The target is DNA primase from Nitrososphaerota, possibly a single domain of the protein.

Target sequence: MVSKLSIFKLSFITLTCNDCIKSTKNEVIKLNQILVDDLGINEENIKIFFSGNEGFHIYVPNSEYENVGSKERAEISDYIMFRGSIPETFGFRKFNMNKSSLPKFDDDGWNGRLAKHLFGTKSNRPKISQEIVSGGYALFQKKLEDFRDSIGIKIDPNVTQDIHRIFRLPGSINSKSGLTKIFVEDLKKFDPYVDACFIDDEEIEVAANCPIEFSLKKKKFGPFNNEQVSVPKFAAVYMMCKGIASSV

Starting minibinder sequence: MELLVYQVKFFWKVILGNPDDLQVKLEKADEDDDDIYIVDLYKNGELIQRMKVNKITGEARFL

Folding the sequences together gives this model.
Amino acid sequence: MVSKLSIFKLSFITLTCNDCIKSTKNEVIKLNQILVDDLGINEENIKIFFSGNEGFHIYVPNSEYENVGSKERAEISDYIMFRGSIPETFGFRKFNMNKSSLPKFDDDGWNGRLAKHLFGTKSNRPKISQEIVSGGYALFQKKLEDFRDSIGIKIDPNVTQDIHRIFRLPGSINSKSGLTKIFVEDLKKFDPYVDACFIDDEEIEVAANCPIEFSLKKKKFGPFNNEQVSVPKFAAVYMMCKGIASSV
Amino acid sequence: MELLVYQVKFFWKVILGNPDDLQVKLEKADEDDDDIYIVDLYKNGELIQRMKVNKITGEARFL
Repeated sequence: MVSKLSIFKLSFITLTCNDCIKSTKNEVIKLNQILVDDLGINEENIKIFFSGNEGFHIYVPNSEYENVGSKERAEISDYIMFRGSIPETFGFRKFNMNKSSLPKFDDDGWNGRLAKHLFGTKSNRPKISQEIVSGGYALFQKKLEDFRDSIGIKIDPNVTQDIHRIFRLPGSINSKSGLTKIFVEDLKKFDPYVDACFIDDEEIEVAANCPIEFSLKKKKFGPFNNEQVSVPKFAAVYMMCKGIASSV
Repeated sequence: MELLVYQVKFFWKVILGNPDDLQVKLEKADEDDDDIYIVDLYKNGELIQRMKVNKITGEARFL
């Protein structure tokens, strides 16, 4: 018997960026909430790993979704991303629009979240409902697309849909960054540029060109203007992987 | 070999919530390639997961 593991990937791509890390962590928190609230997953079974470079890998073992095929996995990823919702999903048609079909604050899942987004407060619902009906199918379609693009969870659906997807074991060094895939116990306190730098600090010389300052293991580096510098190996490997240094 | 066993055990201990009696068995996928292993994970004597792993990169896929 072979168990299949549901994998969700969230990523960011910058040299170093505290705001990008914070933004991606917020997406992980939102994904965790949907997995628990909408998909009925036990939160203690959700395991978060830093990927080593591109963000986070979220593993959900022993779920009722572990044995579904590629089509069903695509439907799960579409749900999480708020993809595929159109006015007809809410009973709207070009010739038959009904205010009572709009999402309600008490609705489960995305419908409740959409109601909060569209109307803000219950006191605004009557006015905004009338504006949507008066604006018609095209207005509501635009609002759904804007909600998808701003609020839908930004996972990599290819990772979730591919049951044979290659992953990396924890403790492995990512060749694109020189950082390590590690388990994240406390997402709020996690800093990949401190917690995932496992290469040693032997000084080595590199030719560096980096227009900005950045930090690894709480040490500052750069800027460097086409110069040879001596840096710890963990920084040298990181810089080489990011394309801002080369060996001398 | 000891590092690969450790990495596999650590991953699955996290995933499975520190299960009792977790055992990892390794074998080369190809006698001519020292880097690629078939990894069998047992829980209480039952095979629960098989993987193909590159011990150098840590890249793995489910089988």

All structures and effects described here are computational, with each outcome coming from a prediction and none from an assay.

## Step 1: Leu16 and Phe62

Mutating the binder's Leu16 to Phe and Phe62 to His is computed to be unfavorable. Leu16, in helix 1, only grazes the target's Asn62. Phe62, in strand 4, lies against the target's Leu5 and Phe167, and its backbone hydrogen-bonds to His164. The mutant has no reliably predicted binding mode. A smaller, more polar ring plausibly suits that nonpolar patch less well, although Phe16 may also contribute.

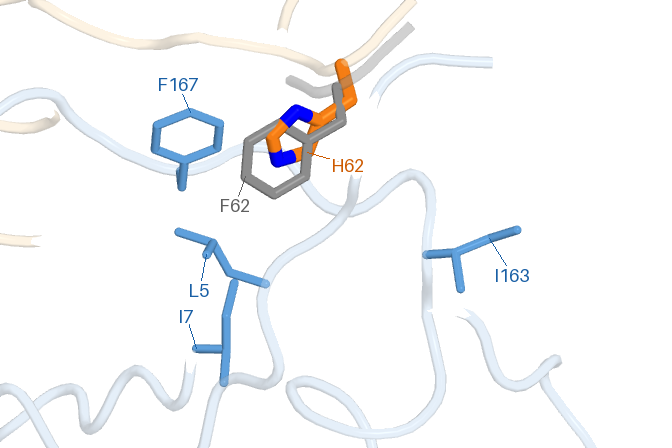
Phe62 to His beside target Leu5, Ile7, Ile163 and Phe167, with the old side chain gray, the new one orange and target residues blue. Each close-up shows one of several predicted models, with close polar atoms joined by dashes; some don't hold up in repeat predictions, and the text doesn't count them.

## Step 2: Val8 and Gly58

Val8 to Tyr with Gly58 to Ser is also computed to be unfavorable. Both original residues meet the target's Leu169, Val8 through its side chain and Gly58 through a hydrogen bond between backbones. The mutant cannot be placed on the target with confidence. Tyrosine may be too bulky for the space valine fills, but its effect cannot be separated from that of serine.

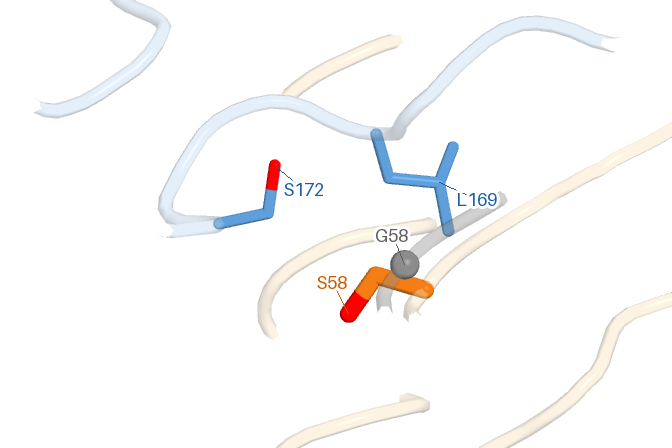
Gly58 to Ser, shown with target Leu169 and Ser172.

## Step 3: Ile15 and Lys43

Changing Ile15 to Leu and Lys43 to Gln is computed to be favorable, and both mutations are carried forward. In helix 1, Ile15 rests on the target's Lys47, Tyr59 and Pro61, whereas leucine retains Lys47 and Tyr59. Position 43, in strand 2, has no stable contact with either residue. Leucine keeps the site hydrophobic and generally suits a helix better than isoleucine, which may help, but the contacts alone do not explain the gain.

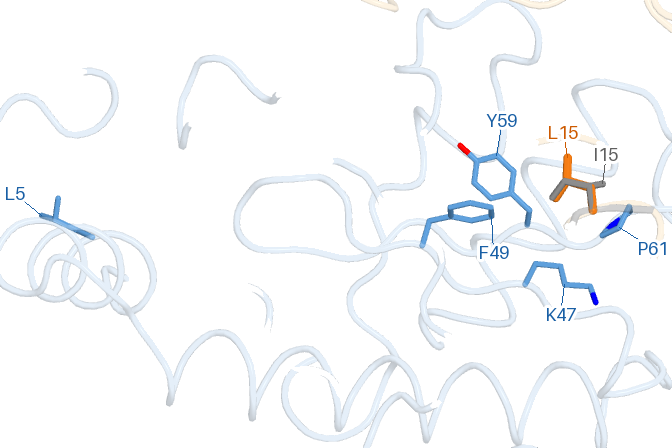
Ile15 to Leu among target Leu5, Lys47, Phe49, Tyr59 and Pro61.

## Step 4: Leu4 and Phe10

Leu4 to Ala with Phe10 to Leu is computed to be about neutral, so the step 3 design stays. Shortening these helix 1 residues removes Leu4's marginal contact with the target's Leu169 and Phe10's packing against Pro170 and Phe183. Meanwhile the binder's Gln7 gains contact with Leu169 and a hydrogen bond to Ser172, and its Met51 reaches Phe167. These gains may offset the losses, or the aromatic ring may simply be dispensable.

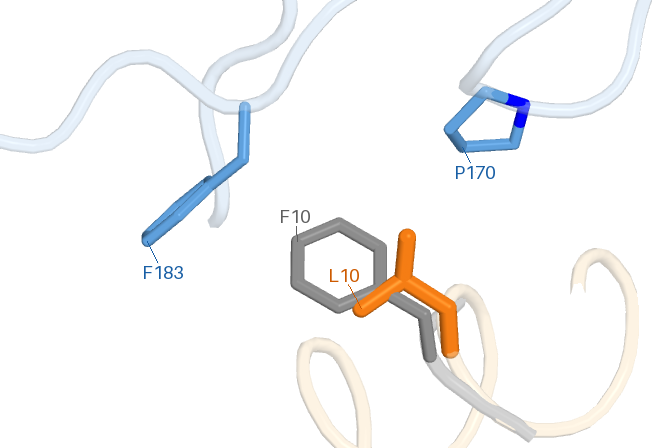
Phe10 to Leu next to target Pro170 and Phe183.

## Step 5: Val14 and Arg61

The combination of Val14 to Tyr and Arg61 to Glu is computed to be strongly unfavorable. Val14 sits against the target's Lys47, Phe49 and Phe183, while Arg61, in strand 4, leans on Ile166. No dependable arrangement of the mutant complex emerges. A large phenol ring may not fit where a compact valine does, though the charge reversal could also matter.

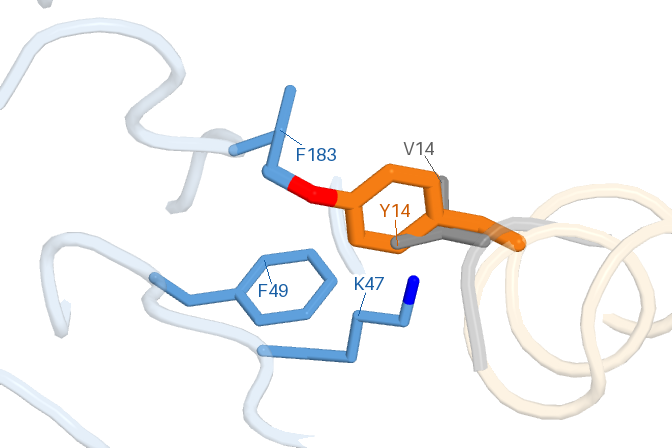
Val14 to Tyr, with target Lys47, Phe49 and Phe183.

## Step 6: Val14 and Ala60

Val14 to Ile and Ala60 to Ile are together computed to be unfavorable. Ile14 still meets the target's Phe49 and Phe183 but loses Lys47, and the binder's Phe10 slips off Phe183. Ile60 preserves alanine's backbone hydrogen bond to the target's Phe167 and its packing on Phe167 and Leu169, and it adds Arg168. The binder's Phe11 and Arg61 also pick up contacts. More contact is therefore no guarantee of improvement, and the extra bulk may unsettle a close fit.

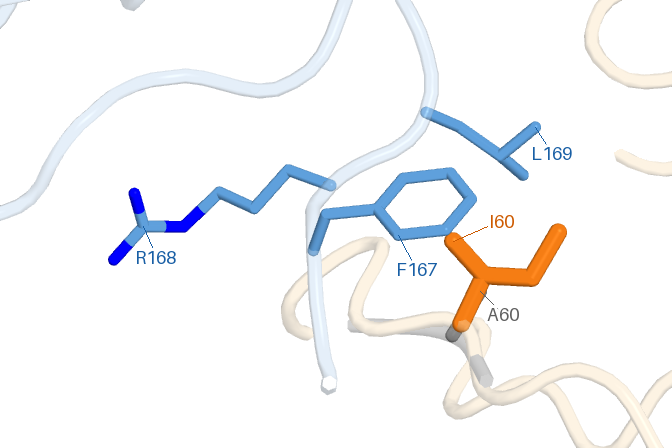
Ala60 to Ile alongside target Phe167, Arg168 and Leu169.

## Step 7: Gly17 and Val53

With Gly17 changed to Asn and Val53 to Ala, the effect is computed to be favorable, and this becomes the best design so far. Gly17, in the loop after helix 1, has no lasting contact, whereas asparagine hydrogen-bonds to the target's Asn45 and Lys47. In strand 3, Ala53 only brushes Leu169, which valine packs against. The binder's Gln7 also gains a hydrogen bond to the target's Ser172, and Glu59 forms a salt bridge with Arg168. These polar interactions are a plausible source of the gain, although neither mutation is tested alone.

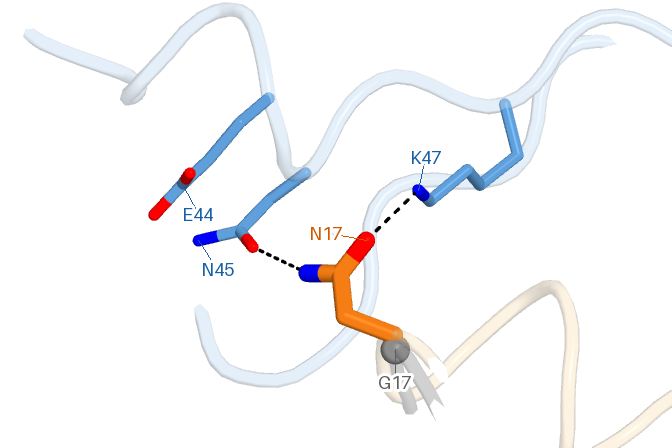
Gly17 to Asn near target Glu44, Asn45 and Lys47.

## Step 8: Gly58 and Glu59

Replacing Gly58 with Asp and Glu59 with His is computed to be unfavorable. Asp58 keeps the backbone bond to the target's Leu169 and presses on Ser172, which loses its hydrogen bond to the binder's Gln7. His59 still lies along the target's Ile166 and touches Arg168, but lacks the negative charge needed for a salt bridge. Either lost polar interaction could account for the decline.

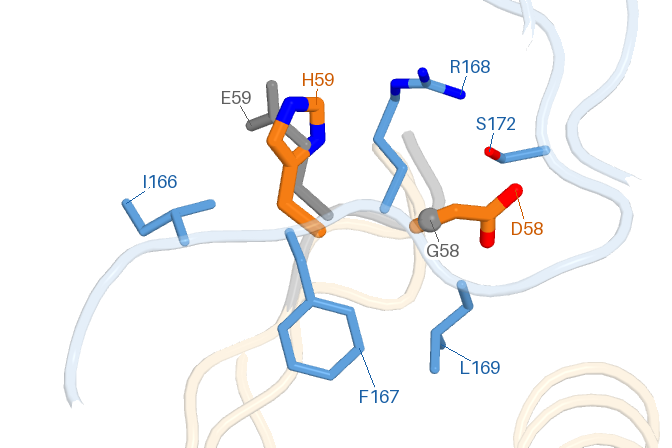
Gly58 to Asp and Glu59 to His, with target Ile166, Phe167, Arg168, Leu169 and Ser172.

## Step 9: Val14 and Leu15

Val14 to Tyr, paired with Leu15 to Val, is computed to be highly unfavorable. Tyr14 retains valine's packing partners and hydrogen-bonds to the target backbone at Ile48 and Val184, but the backbone bond from position 14 to Lys47 disappears. Position 15 trades the target's Leu5, Lys47 and Tyr59 for Phe49 and Pro61. The helix seems to sit differently. Both designs containing Tyr14 fare very poorly, which casts suspicion on its size without isolating it.

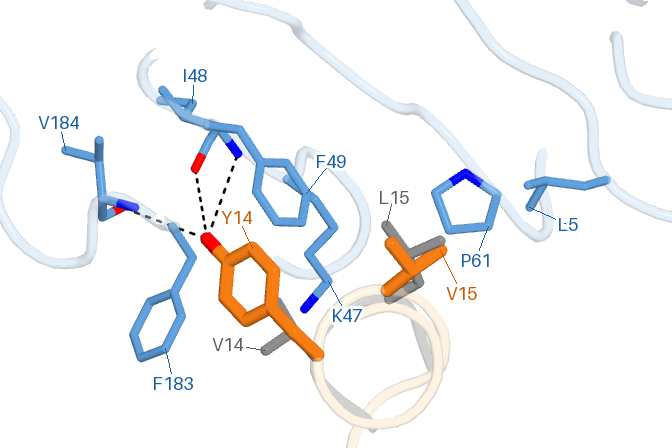
Val14 to Tyr and Leu15 to Val amid target Leu5, Lys47, Ile48, Phe49, Pro61, Phe183 and Val184.

## Step 10: Phe11 and Phe62

Phe11 to Ile with Phe62 to His is computed to be very unfavorable. From helix 1, Phe11 reaches a hydrophobic cluster formed by the target's Phe49, Tyr59, Phe167 and Pro170. Phe62 covers the target's Leu5, Ile7 and Phe167. Without these phenylalanines, the binder's position becomes uncertain. Isoleucine is nonpolar, but probably lacks the reach and flat face needed to span the cluster, and histidine may compound the loss.

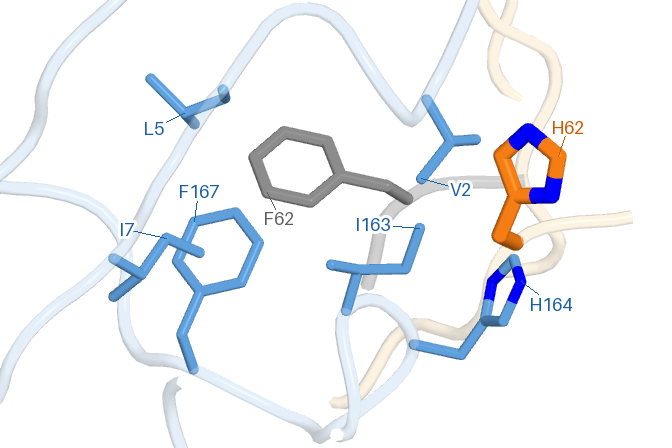
Phe62 to His, overlaid on the earlier design's pose, with target Val2, Leu5, Ile7, Ile163, His164 and Phe167.

## Step 11: Gln7 and Arg50

Mutating Gln7 to Asn and Arg50 to Gln is computed to be sharply unfavorable. Gln7, in helix 1, touches the target's Leu169 and hydrogen-bonds to both Ser172 and the Pro170 backbone. Arg50, in strand 3, merely skims Met1. The prediction settles on no trustworthy complex. Asparagine offers the same amide on a chain one carbon shorter, so insufficient reach is a reasonable, though unproven, explanation.

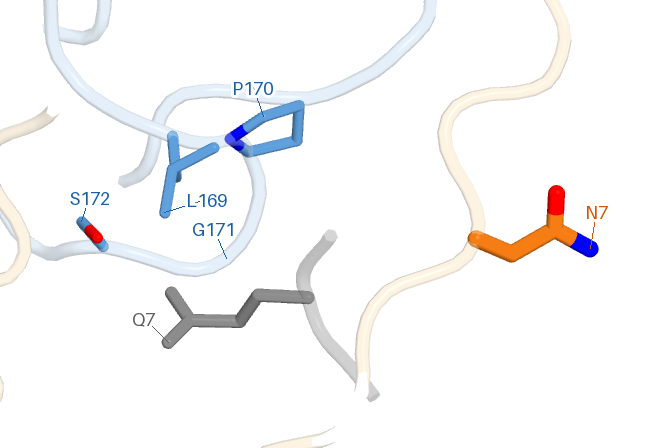
Gln7 to Asn, superimposed on the earlier design's pose, with target Leu169, Pro170, Gly171 and Ser172.

## Step 12: Leu15 and Gln49

The effect of Leu15 to Asp and Gln49 to Trp is computed to be strongly unfavorable. Leu15 nestles against the target's Leu5, Lys47 and Tyr59, while Gln49, in strand 3, has only glancing contact with Met1 and Val2. No convincing binding mode remains. Despite the nearby lysine, aspartate would probably be costly to strip of water among these largely nonpolar neighbors. The bulky tryptophan may add a penalty of its own.

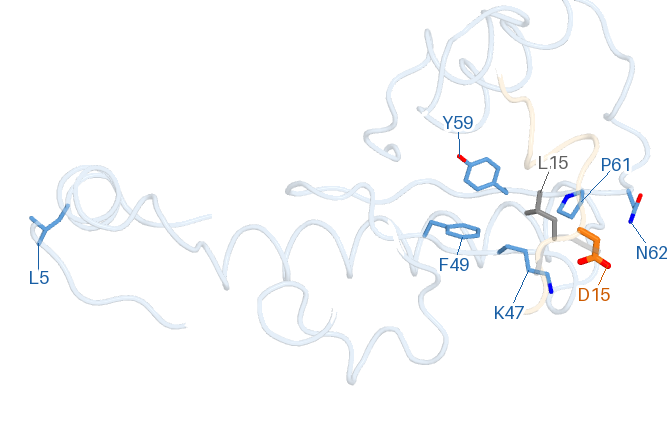
Leu15 to Asp among target Leu5, Lys47, Phe49, Tyr59, Pro61 and Asn62.

## Step 13: Asn18 and Ile48

Asn18 to Gly together with Ile48 to Val is computed to be markedly unfavorable. Neither the loop residue Asn18 nor Ile48 in strand 3 holds a consistent contact with the target in the best design so far, yet the mutant cannot be positioned reliably. The contacts do not explain this. An indirect effect on the binder's fold or loop flexibility is possible.

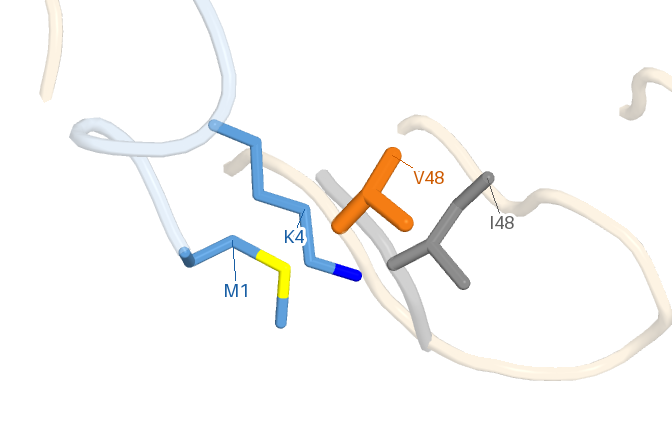
Ile48 to Val, laid over the earlier design's pose, with target Met1 and Lys4.

## Step 14: Leu4 and Gly58

Leu4 to Phe with Gly58 to Trp is computed to make little difference, and neither mutation is kept. Phe4 packs on the target's Leu169, which leucine hardly reaches. Trp58 retains the backbone bond and spreads over the target's Leu169, Pro170, Gly171 and Ser172. However, the binder's Gln7 loses both hydrogen bonds to that stretch, and Phe10 leaves Pro170. Position 58 can evidently accept a large side chain, but the new packing appears only to repay what it displaces.

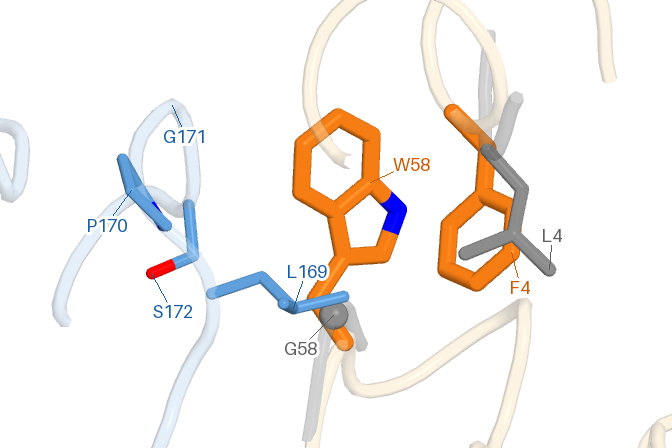
Gly58 to Trp and Leu4 to Phe, with target Leu169, Pro170, Gly171 and Ser172.

## Step 15: Leu3 and Gln49

Changing Leu3 to Gln and Gln49 to Met is computed to be favorable, and the pair joins the best design so far. Position 3, in helix 1, has no regular target contact before or after. Met49 just brushes the target's Val2, where glutamine brushes both Met1 and Val2. Elsewhere, the binder's Phe11 and Met51 gain contact with the target's Leu169 as Ala60 loses it, and Leu15 reaches Pro61. The mutated residues' own contacts do not explain the benefit, which may come from a subtle reseating of the binder.

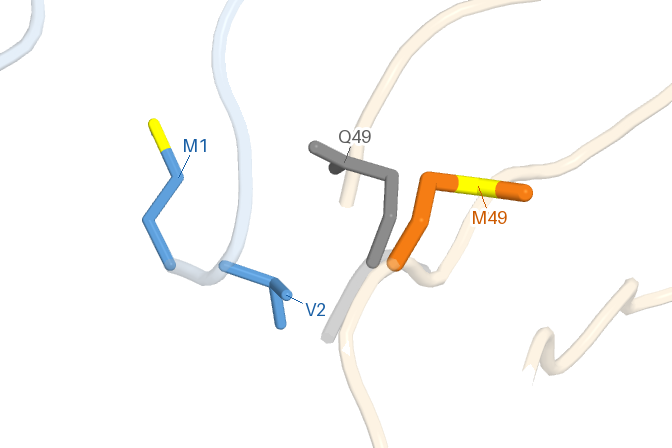
Gln49 to Met beside target Met1 and Val2.

## Step 16: Val8 and Gly58

Val8 to Leu combined with Gly58 to Asp is computed to be unfavorable. Leu8 meets the target's Leu169 as valine does. Asp58 keeps its backbone bond and again lies against Ser172, whose hydrogen bond to the binder's Gln7 is lost, as in step 8. Binder contacts also shift, with Phe11 leaving Leu169 and Leu15 leaving Pro61, while Met51 gains Phe167 and Ala60 gains Leu169. Aspartate seems to displace Gln7 without the broad packing that tryptophan offers in return.

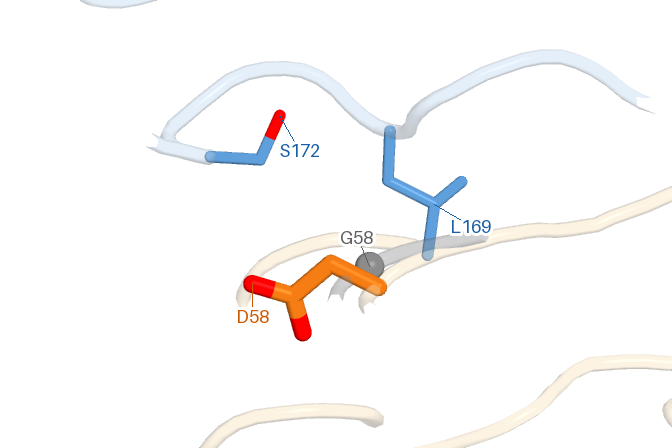
Gly58 to Asp next to target Leu169 and Ser172.

## Step 17: Gln7 and Phe62

Gln7 to His and Phe62 to Ile are jointly computed to be unfavorable. His7 still hydrogen-bonds to the target's Pro170 backbone and rests on Gly171, but misses Ser172. Ile62 holds on to Phe167 while giving up the target's Lys4 and Leu5. The binder's Trp12 and Leu47 make new contacts with Leu5 and Val2, respectively, apparently without compensating. Each replacement does only part of its predecessor's job.

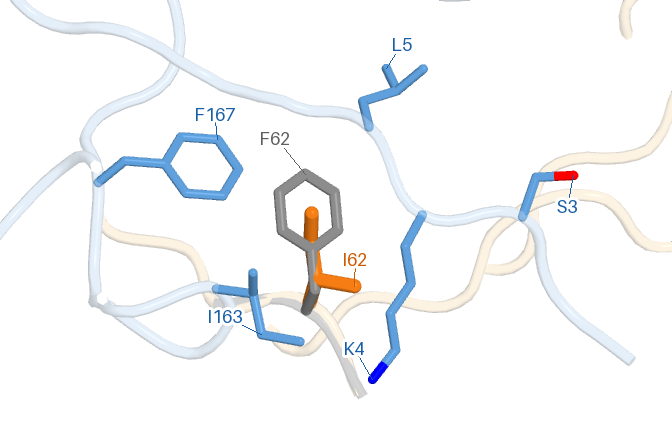
Phe62 to Ile, with target Ser3, Lys4, Leu5, Ile163 and Phe167.

## Step 18: Phe11 and Phe62

Mutating Phe11 to Pro and Phe62 to His is computed to be severely unfavorable. Phe11 contacts the target's Phe49, Tyr59, Phe167, Leu169 and Pro170, and Phe62 contacts Lys4, Leu5 and Phe167. The mutant has no credible predicted placement. Proline removes the aromatic ring and probably distorts helix 1, since it cannot donate a backbone hydrogen bond. Every design containing His62 loses a well-defined binding mode, so histidine may share the blame.

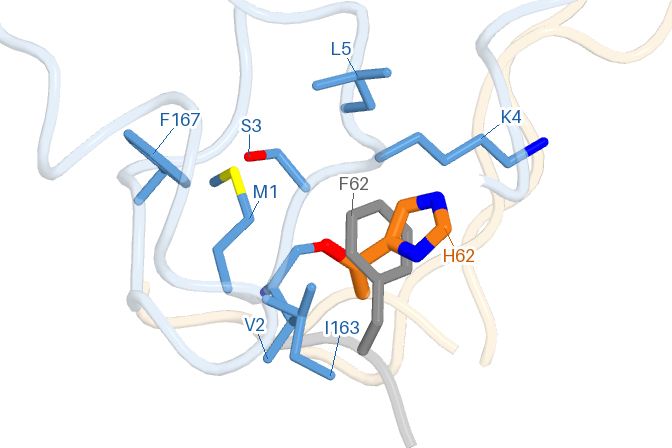
Phe62 to His among target Met1, Val2, Ser3, Lys4, Leu5, Ile163 and Phe167.

## What the target wants

The best design overall comes from step 15 and carries Leu3 to Gln, Ile15 to Leu, Gly17 to Asn, Lys43 to Gln, Gln49 to Met and Val53 to Ala. It is computed to be far more favorable than the start, and its interface is predicted with confidence.

Final sequence: MEQLVYQVKFFWKVLLNNPDDLQVKLEKADEDDDDIYIVDLYQNGELIMRMKANKITGEARFL

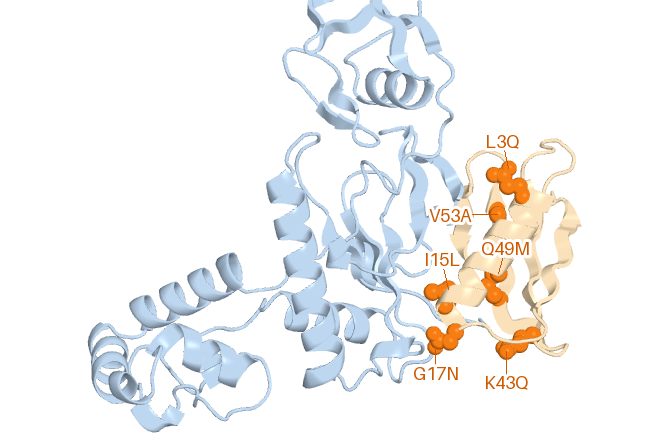
The final complex, with the target pale blue, the binder pale orange and side chains that differ from the start as orange spheres.

Because mutations come in pairs, individual preferences are inferences. The predictions favor a helix that fills the target's hydrophobic surface around Phe49, Tyr59 and Phe167, using an aromatic Phe11, a compact Val14 and a nonpolar Leu15. The binder's Val8 and Met51 cover the target's Leu169, while Phe10 appears more negotiable. Beside the helix, strand 4 pairs with the target backbone through Gly58 and a small Ala60, and Phe62 covers the target's Leu5 and Phe167.

Around this core, the predictions favor polar side chains of suitable reach and charge: Gln7 for the target's Pro170 backbone and Ser172, Asn17 for Asn45 and Lys47, and an acidic Glu59 for Arg168. They argue against losing the phenylalanine at binder position 11 or 62, enlarging 14 or 60, placing aspartate at 15 or 58, and shortening Gln7. Added bulk brings no predicted advantage when it displaces these hydrogen bonds, and even residues with little target contact should be changed with care.